Q: Which surface of the target, a bacterial response regulator, does this 64-residue minibinder cover?

Target: MVVLVINEDFLLRKLVCTFFEMNGYKVVEARSYAEGYMRANAYKPQALVIDNILDSVSCLATCKKIQSLPNMETAEFVIFTNYENELLDTSSIKLKGTLTKPYILSKLREYFPPLNREYPPDTSYYIH

Starting binder: NKIEELFKELKKFIQFVIKAVLEDVESTGDEKEKKKIIELGIMLVILGTFLALKEYNKIIKEEQ

The predicted pose of the binder on its target:
Amino acid sequence: MVVLVINEDFLLRKLVCTFFEMNGYKVVEARSYAEGYMRANAYKPQALVIDNILDSVSCLATCKKIQSLPNMETAEFVIFTNYENELLDTSSIKLKGTLTKPYILSKLREYFPPLNREYPPDTSYYIH
Amino acid sequence: NKIEELFKELKKFIQFVIKAVLEDVESTGDEKEKKKIIELGIMLVILGTFLALKEYNKIIKEEQ
């Protein structure tokens, strides 16, 4: 499962990407909406974690463009915001949820469960 | 210089993860969820450190 992370903040982006790598997701990074759009077209991610606002520009236009790409109609968006009241109308995109301090780690766990179950069953985890 | 920058960024990452853990745990009332959040933070630090050490070895090899 491929996830695209669009965030300008190096430390937050590194935390989120390290989380995905640890839990069996394939992660692609972007530091701007323009880079994010290009990588969404190239990698066809099933989910995105995207900054609500970069350089005073809302993520919504970029989200709509990404959803319009071939094979991206079912992609889910997780929006990172500092404050819930800064969210614009998200009715036009497939929103999975938001990441807001202080719940970054707990919300990541909630939205993105470990994918280790997708490997062939390890017989050791069945009854021995 | 590259090595100094690498370890400076690792320290910042560890501090950032610890802060994120503490803030989430402080806002959580369930002791089982607190433990899971702490364990996640520990694993993030371990993996982040491992990745930094791999980059260190790569830099040393390239400088030779």

A: Its two helices cover a largely hydrophobic helical face, including target L11, L15, T18, F19 and M22, and the neighbouring stretch where the P102–Y103 loop enters the helix bearing L105, S106 and R109. All structures and outcomes here are computed predictions, not measurements.

Q: Binder E23, in helix 1, rests against target P102. Does E23L weaken or strengthen the grip?

A: It greatly weakens the predicted grip, and no reliable binding arrangement emerges. That lone contact does not explain so large a loss.

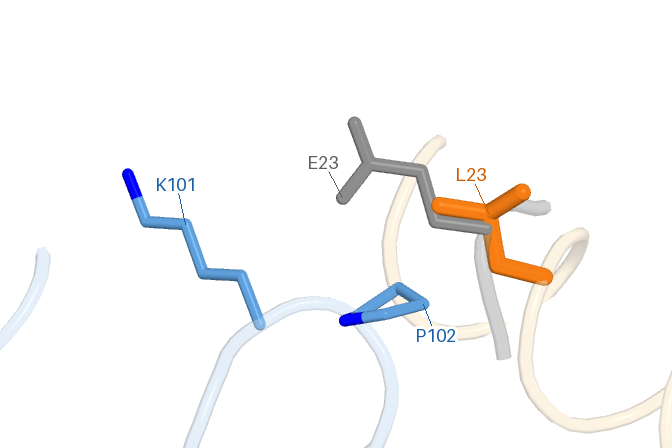
E23L beside target K101 and P102, with the old side chain gray, the new one orange and target residues blue. Dashes in these pictures mark polar contacts in a single prediction; a bond that most other predictions lack is treated as absent in the text.

Q: In helix 1, E9 touches target F10, F13 meets target K14, L15 and T18, and D24 hydrogen-bonds to target P102, L105 and S106. How does binding shift, if at all, with E9I/F13S/D24N?

A: It shifts far downward in the prediction, leaving the binder's placement uncertain. Losing an aromatic ring and an acidic anchor could both matter, but their effects cannot be separated.

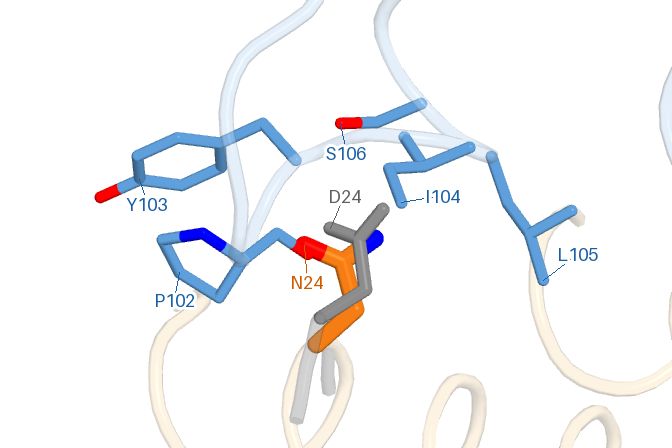
D24N, overlaid on the parent pose, with target P102 through S106.

Q: Along helix 2, K36 sits near the like charge of target R109, and L40 contacts target F19, L105 and R109. Does changing both along with D24, as D24E/K36E/L40N, reduce affinity?

A: Yes, predicted affinity falls sharply, with no dependable pose. Putting polar asparagine against a hydrophobic patch may be costly, though this design does not isolate it.

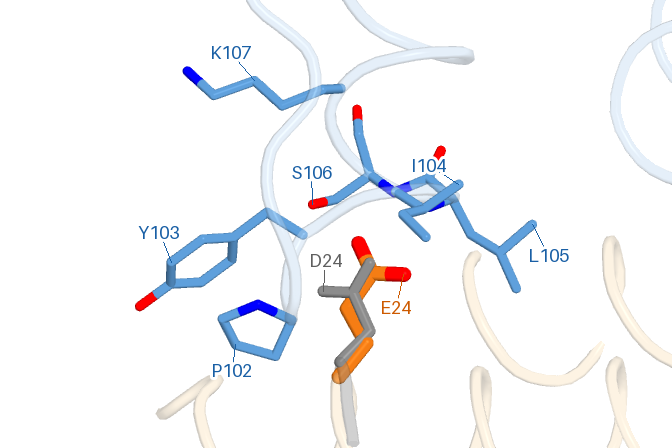
D24E, overlaid on the parent pose, with target P102 through K107.

Q: Binder D24 reaches the backbone of target L105 and S106, plus the S106 side chain. Does D24S alone leave binding unchanged?

A: No, modelled binding drops steeply and no clear complex forms. Serine is probably too short, and lacks the negative charge that suits the start of a helix.

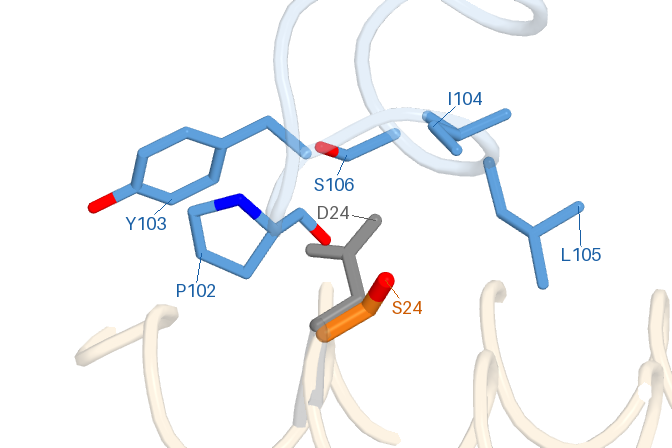
D24S, overlaid on the parent pose, with target P102 through S106.

Q: S27, in helix 1, lies against target P102 and Y103. What is S27Y likely to do to binding?

A: It is expected to diminish it greatly. The binder cannot be placed reliably, perhaps because tyrosine is too bulky beside this loop.

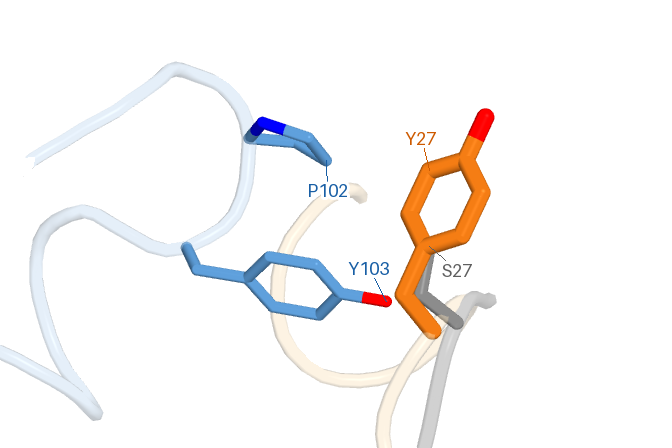
S27Y beside target P102 and Y103.

Q: Binder A20, in helix 1, touches target L105, while D24 bonds around target S106 and K36 faces target R109. Does A20Q/D24E/K36E lose affinity?

A: No, it gains predicted affinity and becomes the parent sequence for what follows. Q20 contacts target L15, E24 hydrogen-bonds to the backbone of target I104 as well as L105 and S106, and S27 gains a backbone hydrogen bond to target Y103. E36 takes over from E33 in a salt bridge with target R109, while V21 and I37 leave target L105. Better capping of the target helix and relief of charge repulsion are plausible reasons. Since D24E/K36E fares badly with L40N, the accompanying substitution matters.

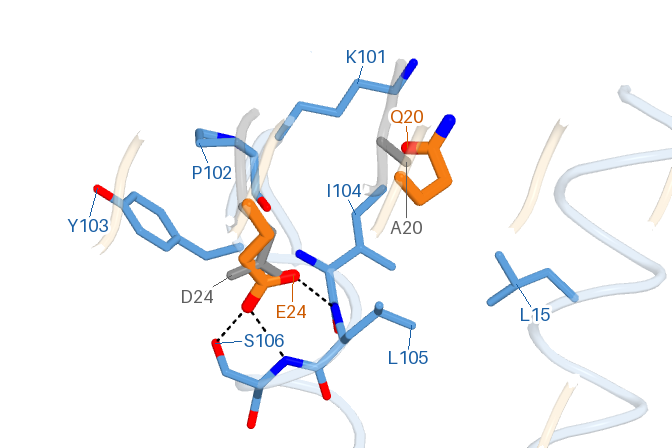
D24E and A20Q with target L15 and K101 through S106.

Q: Binder F13 covers target K14, L15 and T18. In helix 2, L44 nestles among target L15, T18, F19 and M22, and L47 meets target T18, E21 and M22. Does F13D/L44W/L47M weaken or strengthen the grip?

A: It severely weakens the computed grip, with no trustworthy pose. Aspartate may strip away hydrophobic contact and tryptophan may crowd the interface, but neither is tested alone.

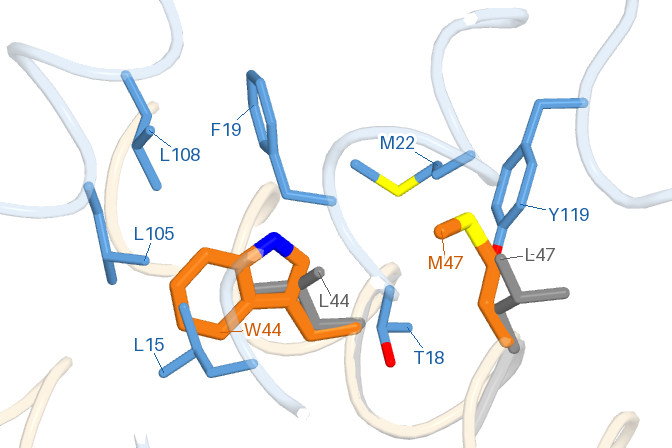
L44W and L47M, overlaid on the parent pose, near target L15, T18, F19 and M22.

Q: F16, in helix 1, sits on target L11, L12 and L15. How does binding shift, if at all, with F16P?

A: Predicted binding shifts far downward. The binder moves, P16 only grazes target F10, and binder F13, V17 and Q20 all lose target L15. Proline removes the ring and probably distorts the helix too.

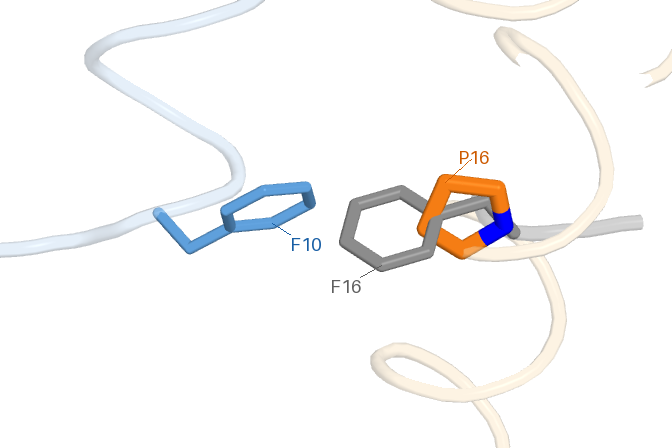
F16P near target F10, with the parent binder overlaid on the new pose.

Q: F50, in helix 2, touches target T123. Does F50K reduce affinity?

A: No, predicted affinity stays about the same, and the parent sequence is kept. K50 makes no lasting target contact, suggesting that this peripheral interaction contributes little.

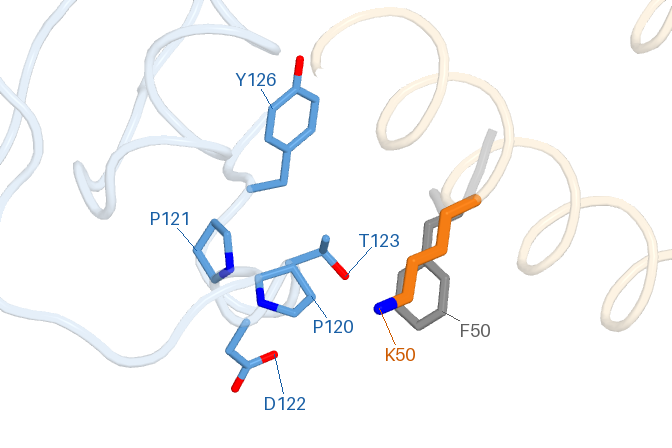
F50K near target P120 through T123 and Y126.

Q: Binder E9 brushes target F10, L40 contacts target F19, M22 and L105, and L51, in helix 2, skims target E21. Does E9P/L40F/L51Y leave binding unchanged?

A: No, computed binding goes far down, without a credible arrangement. Proline could disturb helix 1, or phenylalanine could overfill the space at position 40; the cause is unresolved.

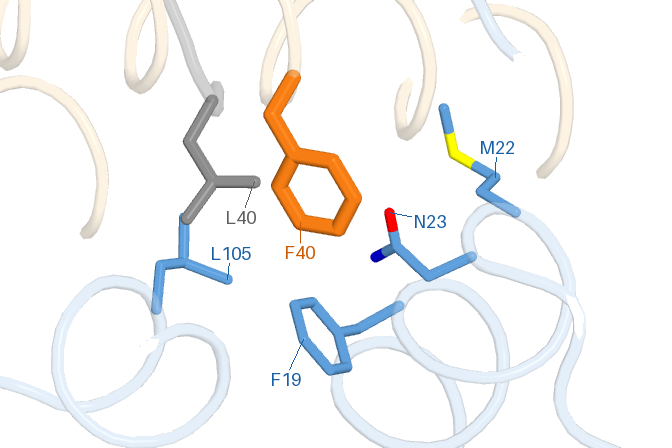
L40F among target F19, M22, N23 and L105.

Q: Binder E24 hydrogen-bonds to the backbone of target I104, L105 and S106. What is the reversion E24D likely to do?

A: It is predicted to diminish binding greatly, leaving no settled pose. Aspartate keeps the charge but is one methylene shorter. It serves in the starting binder, so the need for glutamate's reach seems to arise alongside Q20 and E36.

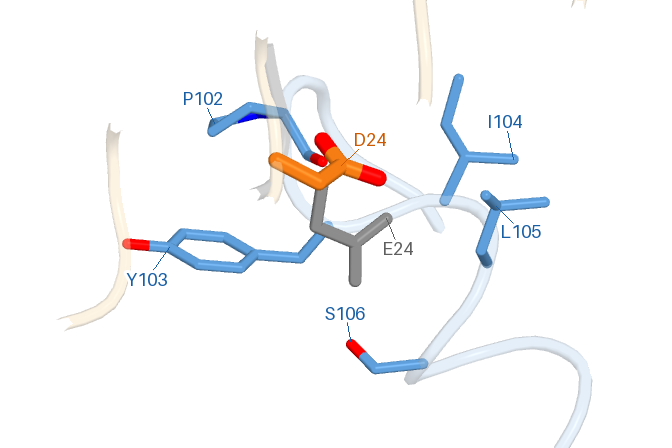
E24D, overlaid on the parent pose, with target P102 through S106.

Q: Binder L47 lies across target T18, E21 and M22. Does the L47Y design lose affinity?

A: No, it gains affinity in the prediction and becomes the parent sequence. Y47 touches the same residues, while binder V21 regains target L105 and S27 loses target P102. The broader ring probably covers this patch more fully, with a hydroxyl that tolerates its polar edge.

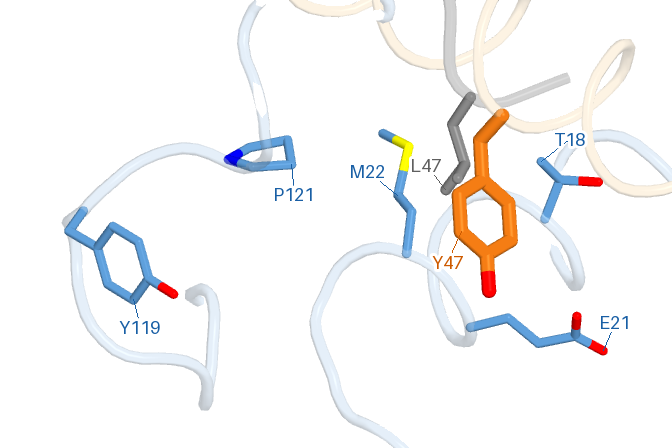
L47Y with target T18, E21, M22, Y119 and P121.

Q: Binder F16 still rests on target L11, L12 and L15. Does F16W weaken or strengthen the grip?

A: It weakens the modelled grip. W16 keeps those leucines, but binder V21 loses target L105. The larger ring may nudge helix 1 out of its preferred fit.

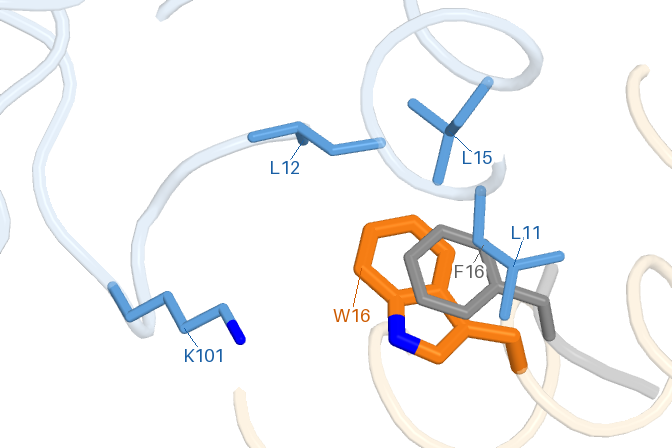
F16W with target L11, L12, L15 and K101.

Q: G48, in helix 2, scarcely reaches target T18. How does binding shift, if at all, with G48K?

A: Predicted binding hardly shifts, so the substitution is not carried forward. K48 leans on target T18 while binder V21 loses target L105, changes that may offset each other.

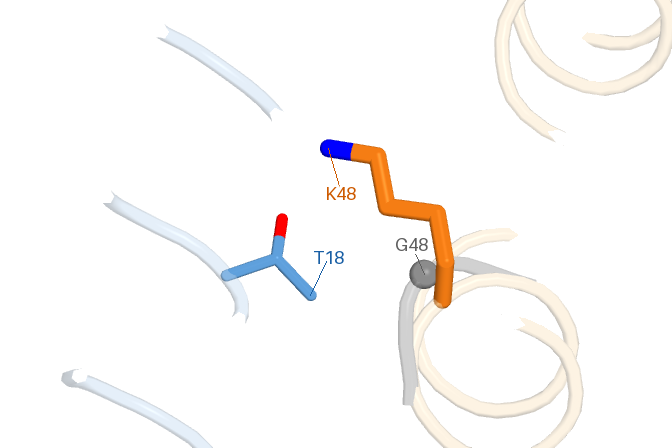
G48K beside target T18.

Q: In helix 2, L40 contacts target F19 and L105, I46 has no regular partner, and Y47 covers target T18, E21 and M22. Does L40D/I46E/Y47I reduce affinity?

A: No, computed affinity is roughly level, and the parent sequence stays. D40 touches target M22 and forms salt bridges with target R109 and R117, E46 grazes target Y119, and I47 meets target T18, Y119 and P121. Binder F13, V17 and V21 lose some packing, for which the new charge pairs may compensate.

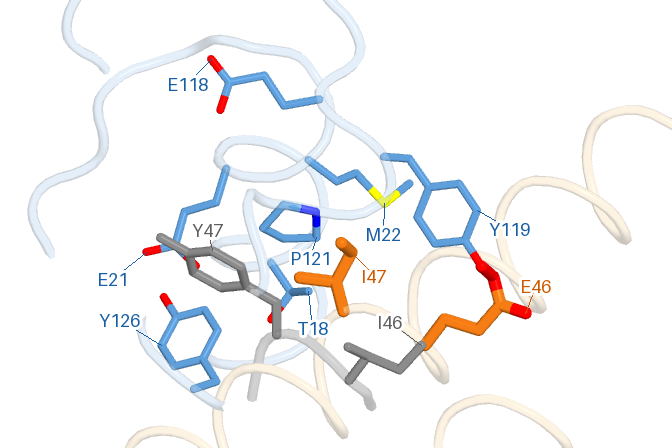
Y47I and I46E near target T18, E21, M22, Y119 and P121.

Q: Binder F16 sits on target L11, L12 and L15, M43 in helix 2 touches target M22, and Y47 spans target T18, E21 and M22. Does F16L/M43F/Y47N leave binding unchanged?

A: No, predicted binding goes down. L16 loses target L12, while F43 and N47 each touch only target M22. Shrinking two aromatic side chains plausibly outweighs the contacts gained along helix 1, though no single substitution can be blamed.

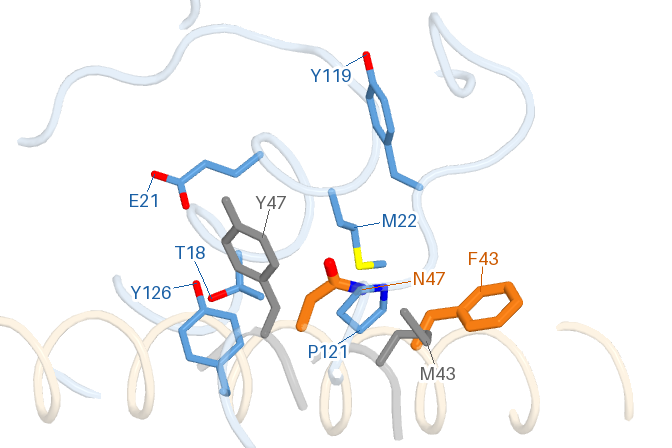
Y47N and M43F near target T18, E21, M22 and Y119.

Q: Binder L51 lightly touches target T18 and E21. What is L51R likely to do to binding?

A: Little or nothing, by the prediction, and it is not retained. R51 contacts target K14, hydrogen-bonds to target T18 and forms a salt bridge with target E21. At the rim, such polar interactions may do little more than replace those with water.

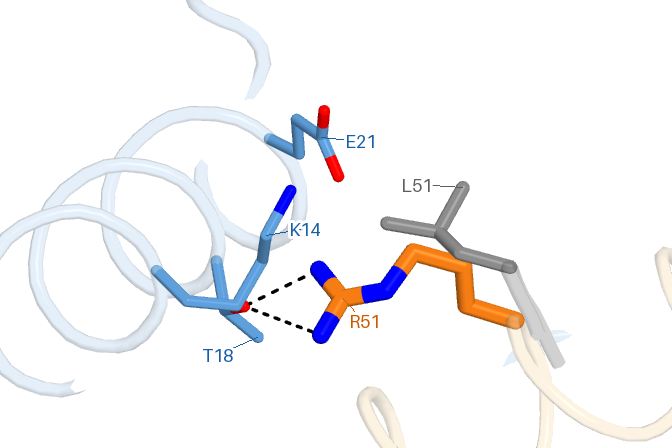
L51R with target K14, T18 and E21.

Q: Binder E24 caps target I104 through S106, E36 now just brushes target R109, and Y47 lies over target T18, E21 and M22. Does E24K/E36D/Y47A lose affinity?

A: Yes, much of the predicted affinity is lost, and no convincing pose remains. Lysine cannot accept the capping hydrogen bonds and alanine removes the ring, so both may contribute.

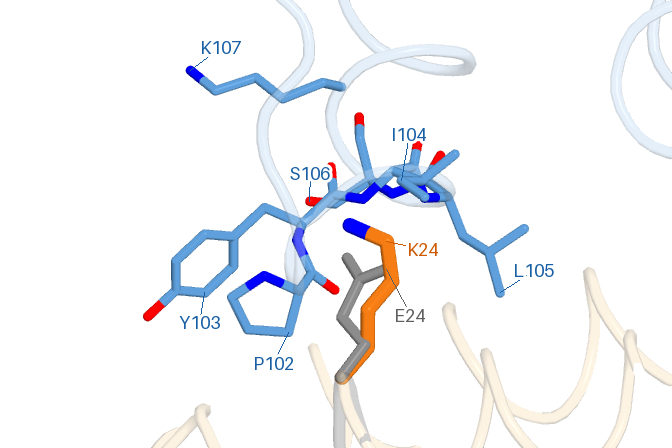
E24K, overlaid on the parent pose, with target P102 through K107.

Q: Which design comes out best overall?

A: The one carrying A20Q/D24E/K36E/L47Y, which has a confidently modelled interface and is predicted to bind better than the start.

Final binder: NKIEELFKELKKFIQFVIKQVLEEVESTGDEKEKKEIIELGIMLVIYGTFLALKEYNKIIKEEQ

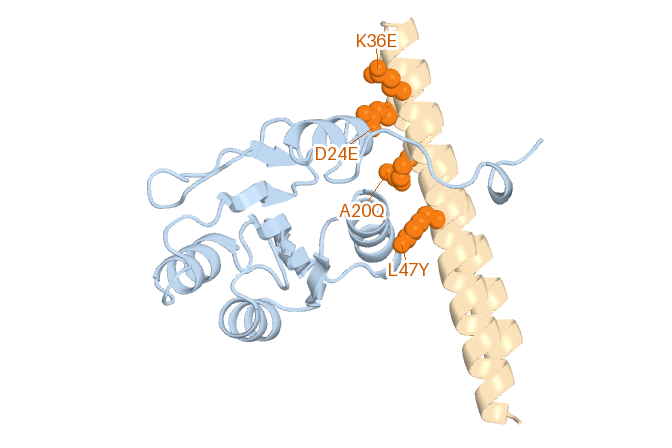
The final complex, with the target pale blue, the binder pale orange and side chains that differ from the start as orange spheres.

Q: What does this target want from a binder?

A: The predictions favor an acidic anchor beside a hydrophobic face. The anchor is binder position 24, whose carboxylate meets the backbone of target I104, L105 and S106; in the company of Q20 and E36, it needs glutamate's length. The face comprises binder F13, F16 and V17 around target L15, V21 and L40 against target L105, and M43 and L44 by target M22. Phenylalanine is preferred at binder position 16, and tyrosine over leucine at 47.

They disfavor proline or tryptophan at binder position 16, serine at 24, leucine at 23 and bulky tyrosine at 27. Positive residues at 48, 50 or 51 are tolerated without predicted benefit, as is aspartate at 40 in one combination, so an added salt bridge is no assurance of a better design.